Researcher: How does an antibody grip a surface where acidic and basic side chains lie among aromatic rings and cysteines, spread over strands and loops? That is the problem posed by this site on the small CPxCG-related zinc finger protein from Desulfobulbales.

The target sequence, which may be one domain of the protein, is: MKQMKCPDCGAQSFYVKDPDDRFTISEFSLEGGALEYTGEEPEDERIEVLDESEIFCDRCAWHDRLRAIKPTK

The starting antibody Fv is: VH: QVQLQQPGTELVKPGASVKLSCKASGYDFTLFAMHWVKQRPGQGLEWIGHISPYNGNTNYNEKFKRMATLTVDKSSSTAYMQLSSLTSEDSAVYYCARGGGGPFGGLEYWGQGTSVTVSS VL: EIQMTQTTSSLSASLGDRVTISCRASQDVDYFLNWYQQKPDGTVKLLIYYASNLQSGVPSRFSGSGSGTDYSLTISNLEQEDIATYFCQQGYSMPLTFGGGTKLEIK

Predicted starting complex, target first:
């Protein structure tokens, strides 16, 4: 089964950026096969992660839409 | 403390190969990509590529793809770069550098560099 | 691939000066811009990451700024130990690329 991981380094930790504030992020993991927020921000401050969201690898320079690493079909 | 240990010098003949080592200590070797950077005398820095010690995944600068091979040995926490078919243009200092451990990270820790001299 | 340009290759300044080193990217790098110091002995250290974040252990007289394609490193109150070559580097896309470096000398 495909695991959702960074294609360049294999990490399963990612973040999304607030489009209005370059330092506001929400970190999340895909390790369990489902998205789980891993940062300390309150639930109402979490940035929504959608298939079209640009996500960034925690460990390297890889970034793309979430859909790029999701299993298809 | 994080340390990346590299041999100081390597002397090689044209056309030969060399395998450079980078021994890591002070952190979990499998959690961070290892990068390699070239610097010719009096010149700037060139990124060669990186390797994930967790799964062996590599990413190379296309310029170096035909002559550089990155590997790791998890049991000794050592990253390796093999350089093949060396010419005088390959005489340079080669650094290993560890990538960041979280968002926005740069190349946070650098080895002292190995000076490779290609000479007949 | 993103080209990084440091148009000033060498810079002379006096102790106590404030100096600014410029770096330009060929396209927007979204603040993924890092600064490194290389001492004359070859030792390399990360100074600034993500355009303006000071790396742990780096003196506060170092600061970074900029956005888009244009970034700067500022050294306030220049000290003797700041004699070095300074490189910018984009971390937005692979291959990672560096500027050509700016050598700082004390006159």
């Amino acid at each position: 089964m495909k695991q959702m991981k960074c294609p360049d380094c294999g990490a399963q930790s990612f973040y999304v950026k607030d489009p209005d504030d370059r330092f506001t992020i929400s970190e999340f993991s895909l390790e369990g096969g489902a998205l789980e927020y891993t940062g300390e921000e309150p639930e109402d401050e979490r940035i929504e992660v959608l298939d079209e969201s640009e996500i960034f690898c925690d460990r390297c320079a890889w970034h793309d839409r979430l859909r790029a690493i999701k299993p298809t079909k | 403390q994080v340390q990346l240990q590299q041999p100081g010098t390597e002397l090689v003949k044209p056309g030969a190969s060399v395998k450079l080592s980078c021994k890591a200590s002070g952190y979990d070797f499998t959690l961070f990509a290892m990068h390699w950077v070239k610097q010719r005398p009096g010149q700037g820095l060139e990124w060669i590529g990186h390797i994930s010690p967790y799964n062996g995944n590599t990413n190379y600068n296309e310029k170096f793809k035909r002559m550089a091979t990155l590997t790791v040995d998890k049991s000794s926490s050592t990253a390796y770069m093999q350089l093949s078919s060396l010419t005088s243009e390959d005489s340079a200092v080669y650094y290993c550098a560890r990538g960041g451990g979280g968002p926005f990270g740069g190349l946070e820790y650098w080895g002292q560099g190995t000076s490779v001299t290609v000479s007949s | 691939e993103i080209q990084m340009t440091q148009t000033t290759s060498s810079l002379s300044a006096s102790l106590g000066d404030r100096v600014t080193i410029s770096c330009r990217a060929s396209q927007d790098v979204d603040y993924f811009l890092n600064w490194y110091q290389q001492k004359p002995d070859g030792t390399v250290k990360l100074l600034i990451y993500y355009a303006s974040n000071l790396q742990s252990g780096v003196p506060s007289r170092f600061s970074g700024s900029g956005s888009g394609t244009d970034y700067s490193l500022t050294i306030s109150n220049l000290e003797q130990e700041d004699i070095a070559t300074y490189f910018c580097q984009q971390g937005y896309s692979m291959p990672l690329t560096f500027g050509g470096g700016t050598k700082l000398e004390i006159k």

Modeller: Every gain, loss or lack of change here is a computational estimate, as is every structure. Numbering runs sequentially along each chain. At the start, VH Pro103 and Phe104 cover target Tyr15 and Ile25, while the VL loops meet target Lys17, Arg22, Phe23, Phe56 and His63.

Researcher: What does VL Y31H do?

Modeller: Predicted affinity decreases sharply. VL Tyr31, in CDR-L1, rests against target Arg22. Histidine offers a smaller, more polar ring that may support the arginine less well, but the variant has no reliable placement in which to check this.

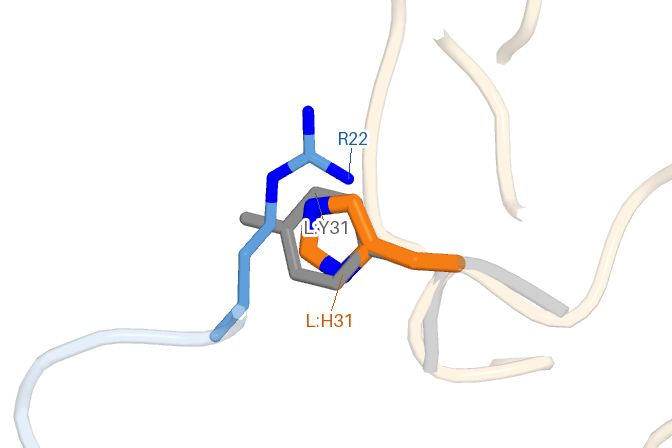
VL Y31H, overlaid on the earlier pose near target Arg22, with the old side chain gray, the new one orange and target residues blue. Throughout, dashed lines are the polar contacts of just the one model drawn; the text counts only contacts that most of the models share.

Researcher: And VL D30W, Y31E and G91L together?

Modeller: The combination is computed to be highly unfavorable. It removes the salt bridge from VL Asp30 to target Lys17 and the ring beside target Arg22, and adds bulk where CDR-L3 grazes target Ala61. Any of these could hurt, and the new contacts are uncertain.

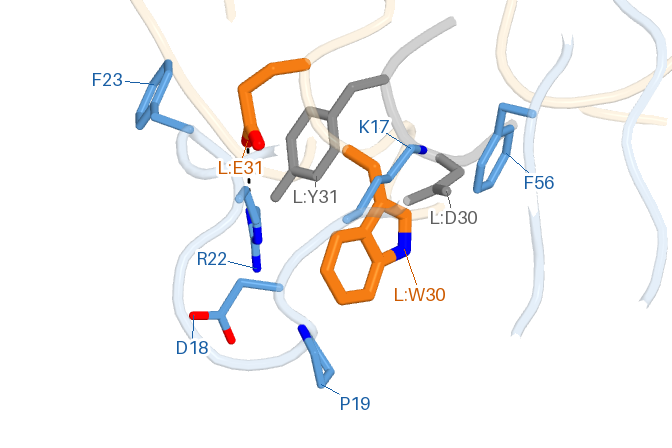
VL D30W and Y31E with target Lys17, Arg22, Phe23 and Phe56.

Researcher: How does VH H50Y fare?

Modeller: It scores far below the starting design. VH His50, in CDR-H2, only brushes target Asp8 and Cys9. Tyrosine may be too large here, though such light contacts do not explain the size of the drop, and no dependable pose emerges.

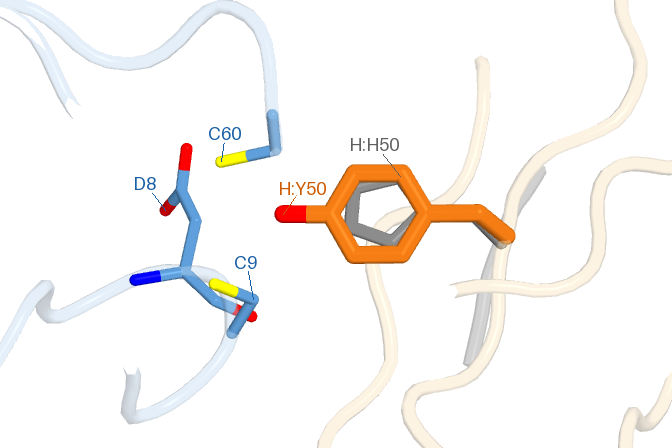
VH H50Y with target Asp8, Cys9 and Cys60.

Researcher: What about VL Y31G?

Modeller: This is a much poorer predicted binder, with no settled position on the target. Glycine leaves no side chain to meet target Arg22 and can loosen a loop. Together with the histidine result, this suggests that tyrosine's broad ring is useful here.

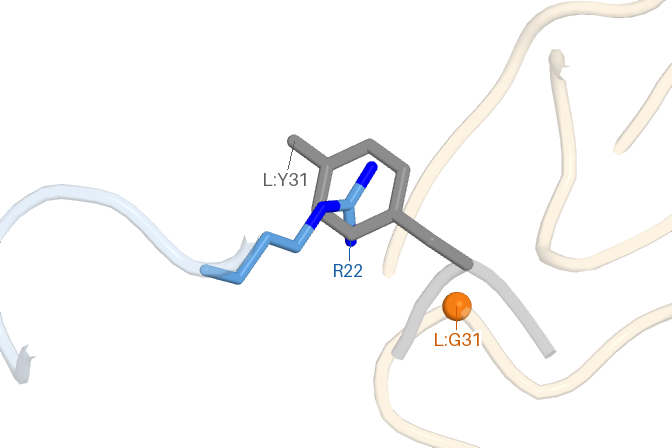
VL Y31G beside target Arg22.

Researcher: What happens with VL Y50E?

Modeller: It is predicted to destabilize the complex severely. VL Tyr50, in CDR-L2, hydrogen-bonds to target Lys17 and Arg22 and lies against Arg22 and Phe23. Glutamate might seem suited to basic neighbors, but probably cannot replace that mix of ring packing and hydrogen bonding. Its own contacts cannot be assigned.

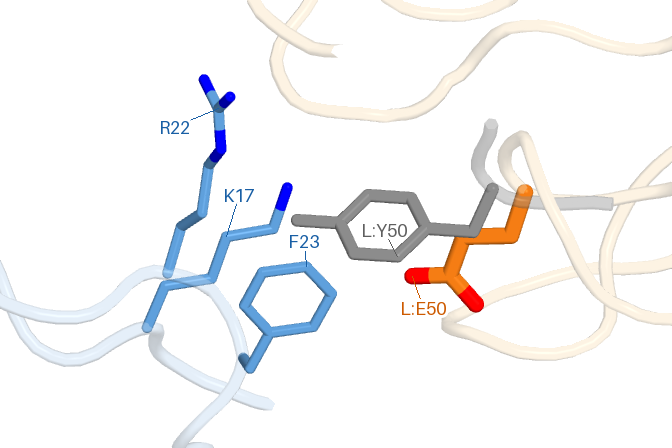
VL Y50E with target Lys17, Arg22 and Phe23.

Researcher: How about VH S52Y with VL G91N and S93N?

Modeller: Predicted affinity increases, and this design becomes the current lead. VH Ser52 hardly reaches target Cys9, whereas Tyr52 settles against target Ala11 and Arg59. VL Asn93 hydrogen-bonds to target His63, where serine had no steady contact, while VL Asn91, like glycine, only skims target Ala61. The backbones of VH Leu31 and Phe104 also gain hydrogen bonds to target Arg59 and Tyr15, respectively. Both packing and polar pairing could contribute, so no single edit earns the credit.

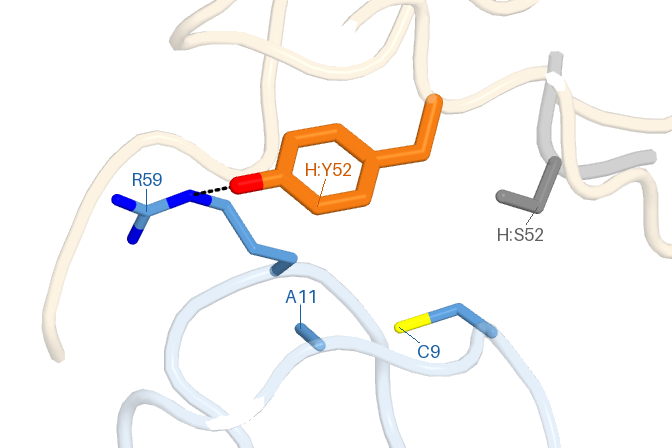
VH S52Y with target Cys9, Ala11 and Arg59.

Researcher: What does VL Y31H do in this background?

Modeller: It scores far below the current lead. VL Tyr31 still leans on target Arg22, and the histidine variant cannot be placed with confidence. The added contacts elsewhere apparently do not compensate for the swap.

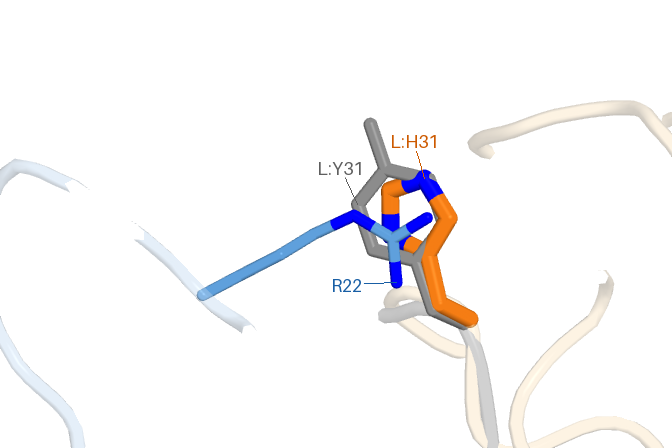
VL Y31H, overlaid on the earlier pose near target Arg22.

Researcher: And VL Y50F?

Modeller: The edit is computed to be strongly unfavorable. Phenylalanine keeps the ring that meets target Arg22 and Phe23 but lacks the hydroxyl of VL Tyr50, which hydrogen-bonds to target Lys17 and the Arg22 backbone. Without a trustworthy pose the cause is an inference, but this position seems to need both ring and hydroxyl.

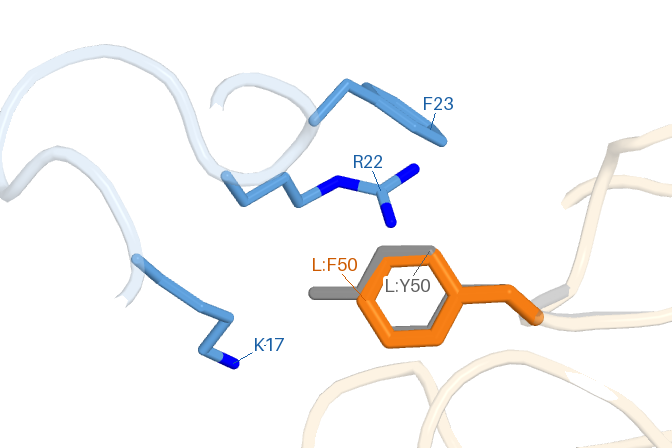
VL Y50F, overlaid on the earlier pose with target Lys17, Arg22 and Phe23.

Researcher: What comes of VL N53L?

Modeller: It gives a better predicted binder and is kept in the current lead. VL Asn53, in CDR-L2, makes only glancing contact with target Phe23, while leucine nestles against the ring. A nonpolar side chain plausibly covers that aromatic surface better than an amide, which is costly to strip of water.

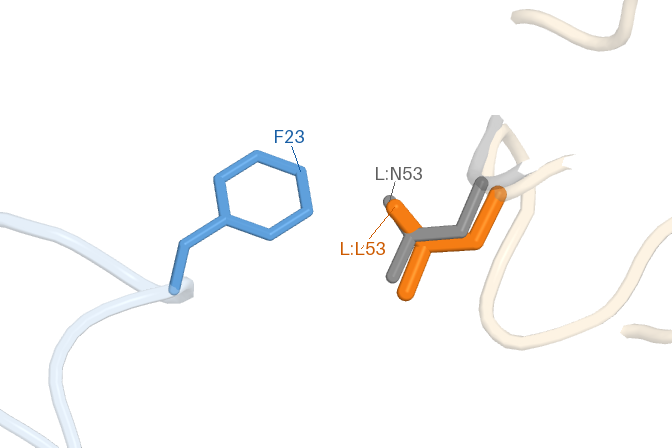
VL N53L beside target Phe23.

Researcher: With that leucine present, how does VL Y31H fare?

Modeller: Predicted affinity again decreases steeply, and the pose is unresolved. Better cover for target Phe23 does not appear to replace what VL Tyr31 provides at neighboring Arg22.

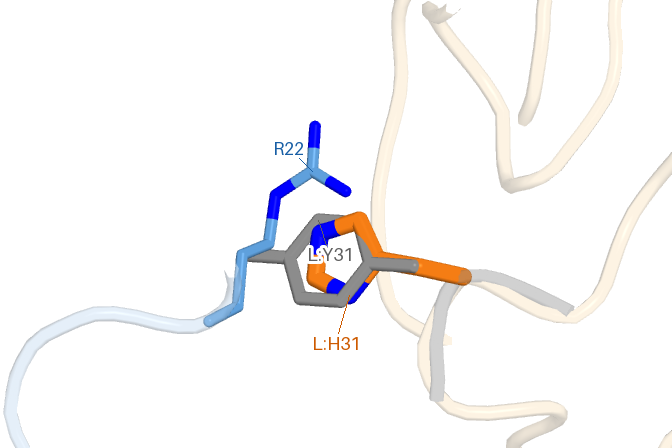
VL Y31H, overlaid on the earlier pose beside target Arg22.

Researcher: What does VH A33I do?

Modeller: It is predicted to stabilize the complex, and the design becomes the current lead. VH Ala33, in CDR-H1, scarcely reaches target Arg59. Isoleucine fits against target Cys9, Arg59 and Cys60, and VH His50 now meets Cys60 too. The branched hydrocarbon probably fills space that alanine leaves open.

The gain comes despite losing the backbone hydrogen bond between VH Gly102 and target Asp58, and the bond from VL Tyr50 to target Lys17. That Lys17 bond alone is therefore unlikely to explain the tyrosine's value.

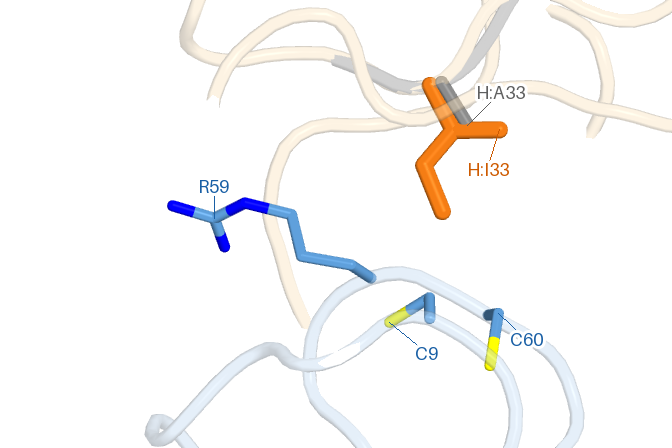
VH A33I with target Cys9, Arg59 and Cys60.

Researcher: How about VH I33D and N57L with VL Y92F?

Modeller: This design scores well below the current lead, a large drop that leaves its placement uncertain. Aspartate puts charge where VH Ile33 meets the target cysteines. Leucine cannot make the side-chain hydrogen bond that VH Asn57 offers the target Cys9 backbone. VL Tyr92 contacts target His63 through packing and its backbone, both of which phenylalanine could in principle retain. The effects cannot be separated.

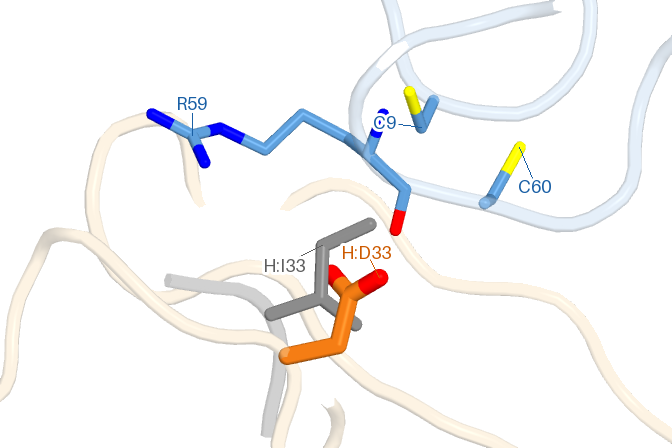
VH I33D with target Cys9, Arg59 and Cys60.

Researcher: And VH I33K and N59K with VL S52Y?

Modeller: The result is a far poorer predicted binder, lacking a credible pose. Lysine at VH 33 would bring positive charge close to target Arg59, and tyrosine replaces VL Ser52, which hydrogen-bonds to target Arg22. VH Asn59 has only slight contact with target Asp8 in the current lead. Charge at VH 33 is a suspect in both this design and the previous one, but neither isolates it.

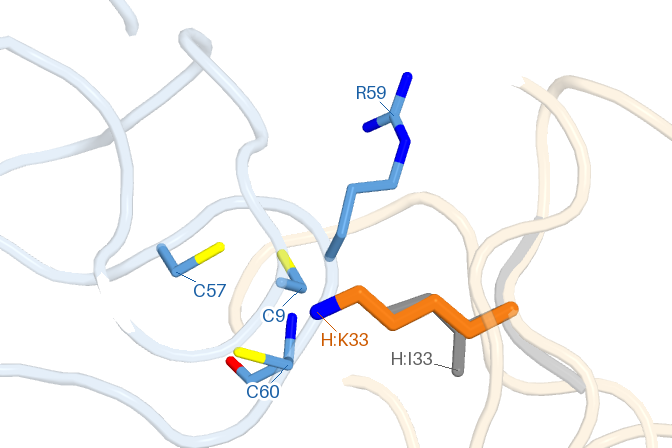
VH I33K, overlaid on the earlier pose with target Cys9, Cys57, Arg59 and Cys60.

Researcher: What happens with VH N57Y?

Modeller: Predicted affinity is about the same, so the current lead stays. In CDR-H2, tyrosine gives up the asparagine's hydrogen bond to the target Cys9 backbone, forms one to target Lys5, and lies along Lys5, Cys9 and Gly10. VH His50 and Asn59 also gain hydrogen bonds to target Asp8. The gains and losses seem to cancel, so a longer contact list need not mean a better design.

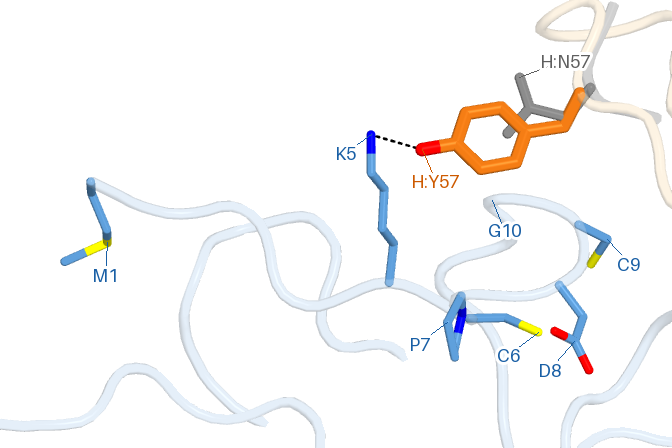
VH N57Y with target Lys5, Asp8, Cys9 and Gly10.

Researcher: What about VH Y52S with VL Y31H and L53K?

Modeller: Together they are computed to be unfavorable. By now VH Tyr52 covers target Cys9, Ala11 and Arg59 and hydrogen-bonds to Arg59, whereas serine reaches only Cys9, bonding to its backbone. VL Lys53 keeps little of leucine's contact with target Phe23. VH Ile33 and His50 lose target Cys60, and VH Asn57 loses its hydrogen bond to Cys9.

VL His31 does sit against target Arg22 and Phe23 here, VL Asp30 gains a salt bridge to Arg22, and VL Asp30 and Phe32 make new contacts with target Lys17. Histidine can thus be accommodated, and these contacts do not explain its larger penalty as a lone edit.

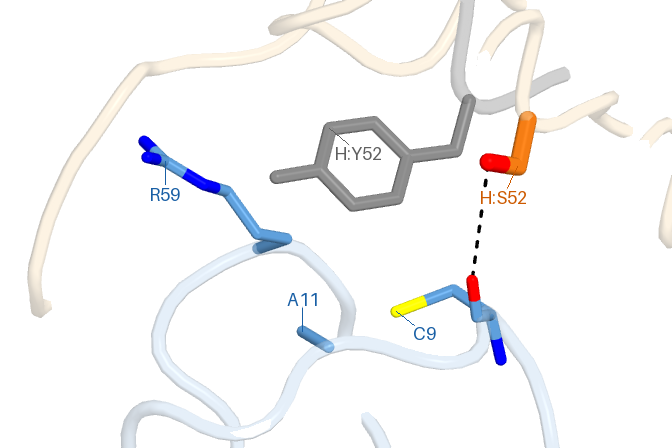
VH Y52S with target Cys9, Ala11 and Arg59.

Researcher: How do VH Y52R, N57P and G101T fare?

Modeller: Predicted affinity decreases. VH Arg52 keeps contact with target Cys9 and Ala11 and bonds to the Gly10 backbone, but loses Arg59. VH Pro57 still touches target Cys9, though it and VH Asn55 make no hydrogen bond there. In CDR-H3, VH Thr101 rests against target Arg59 in place of glycine's backbone hydrogen bond, while VH Gly102 regains its bond to target Asp58. The lost hydrogen bonds may outweigh the new ones, with no single edit clearly responsible.

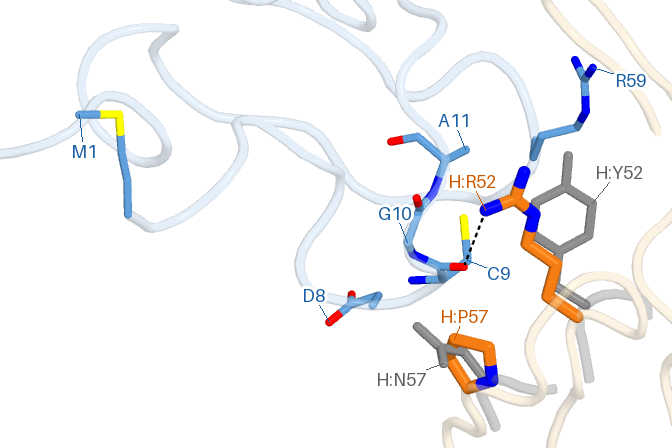
VH Y52R and N57P with target Cys9, Gly10, Ala11 and Arg59.

Researcher: Which design is best overall?

Modeller: The one carrying VH A33I and S52Y with VL N53L, G91N and S93N. It scores far above the start, and its interface is predicted with confidence.

Its sequence is: VH: QVQLQQPGTELVKPGASVKLSCKASGYDFTLFIMHWVKQRPGQGLEWIGHIYPYNGNTNYNEKFKRMATLTVDKSSSTAYMQLSSLTSEDSAVYYCARGGGGPFGGLEYWGQGTSVTVSS VL: EIQMTQTTSSLSASLGDRVTISCRASQDVDYFLNWYQQKPDGTVKLLIYYASLLQSGVPSRFSGSGSGTDYSLTISNLEQEDIATYFCQQNYNMPLTFGGGTKLEIK

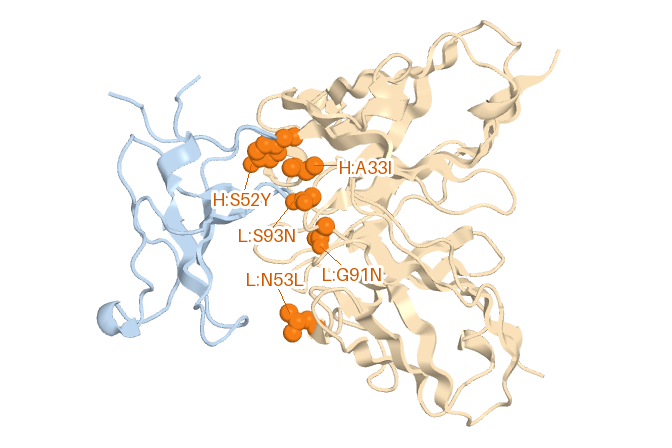
The final complex, with the target pale blue, the binder pale orange and side chains that differ from the start as orange spheres.

Researcher: What does this target want from a binder?

Modeller: The predictions favor nonpolar side chains where contact is initially slight: isoleucine at VH 33 for target Cys9, Arg59 and Cys60, and leucine at VL 53 for target Phe23. Around target Arg22 they favor tyrosines at VL 31 and 50. VH Tyr52 beside target Arg59 and VL Asn93 beside target His63 also look useful, though neither is tested alone. VH 57 accepts asparagine or tyrosine.

VH Pro103 and Phe104 on target Tyr15 and Ile25, VL Phe32 on target Phe56, and the salt bridge from VL Asp30 to target Lys17 also carry the modelled interface, although their individual worth is untested.

The predictions argue against replacing VL Tyr31 with histidine or glycine, VL Tyr50 with glutamate or phenylalanine, or VH His50 with tyrosine. More tentatively, they disfavor charge at VH 33 and VL 53, where hydrocarbon side chains suit the target's cysteines and aromatic ring.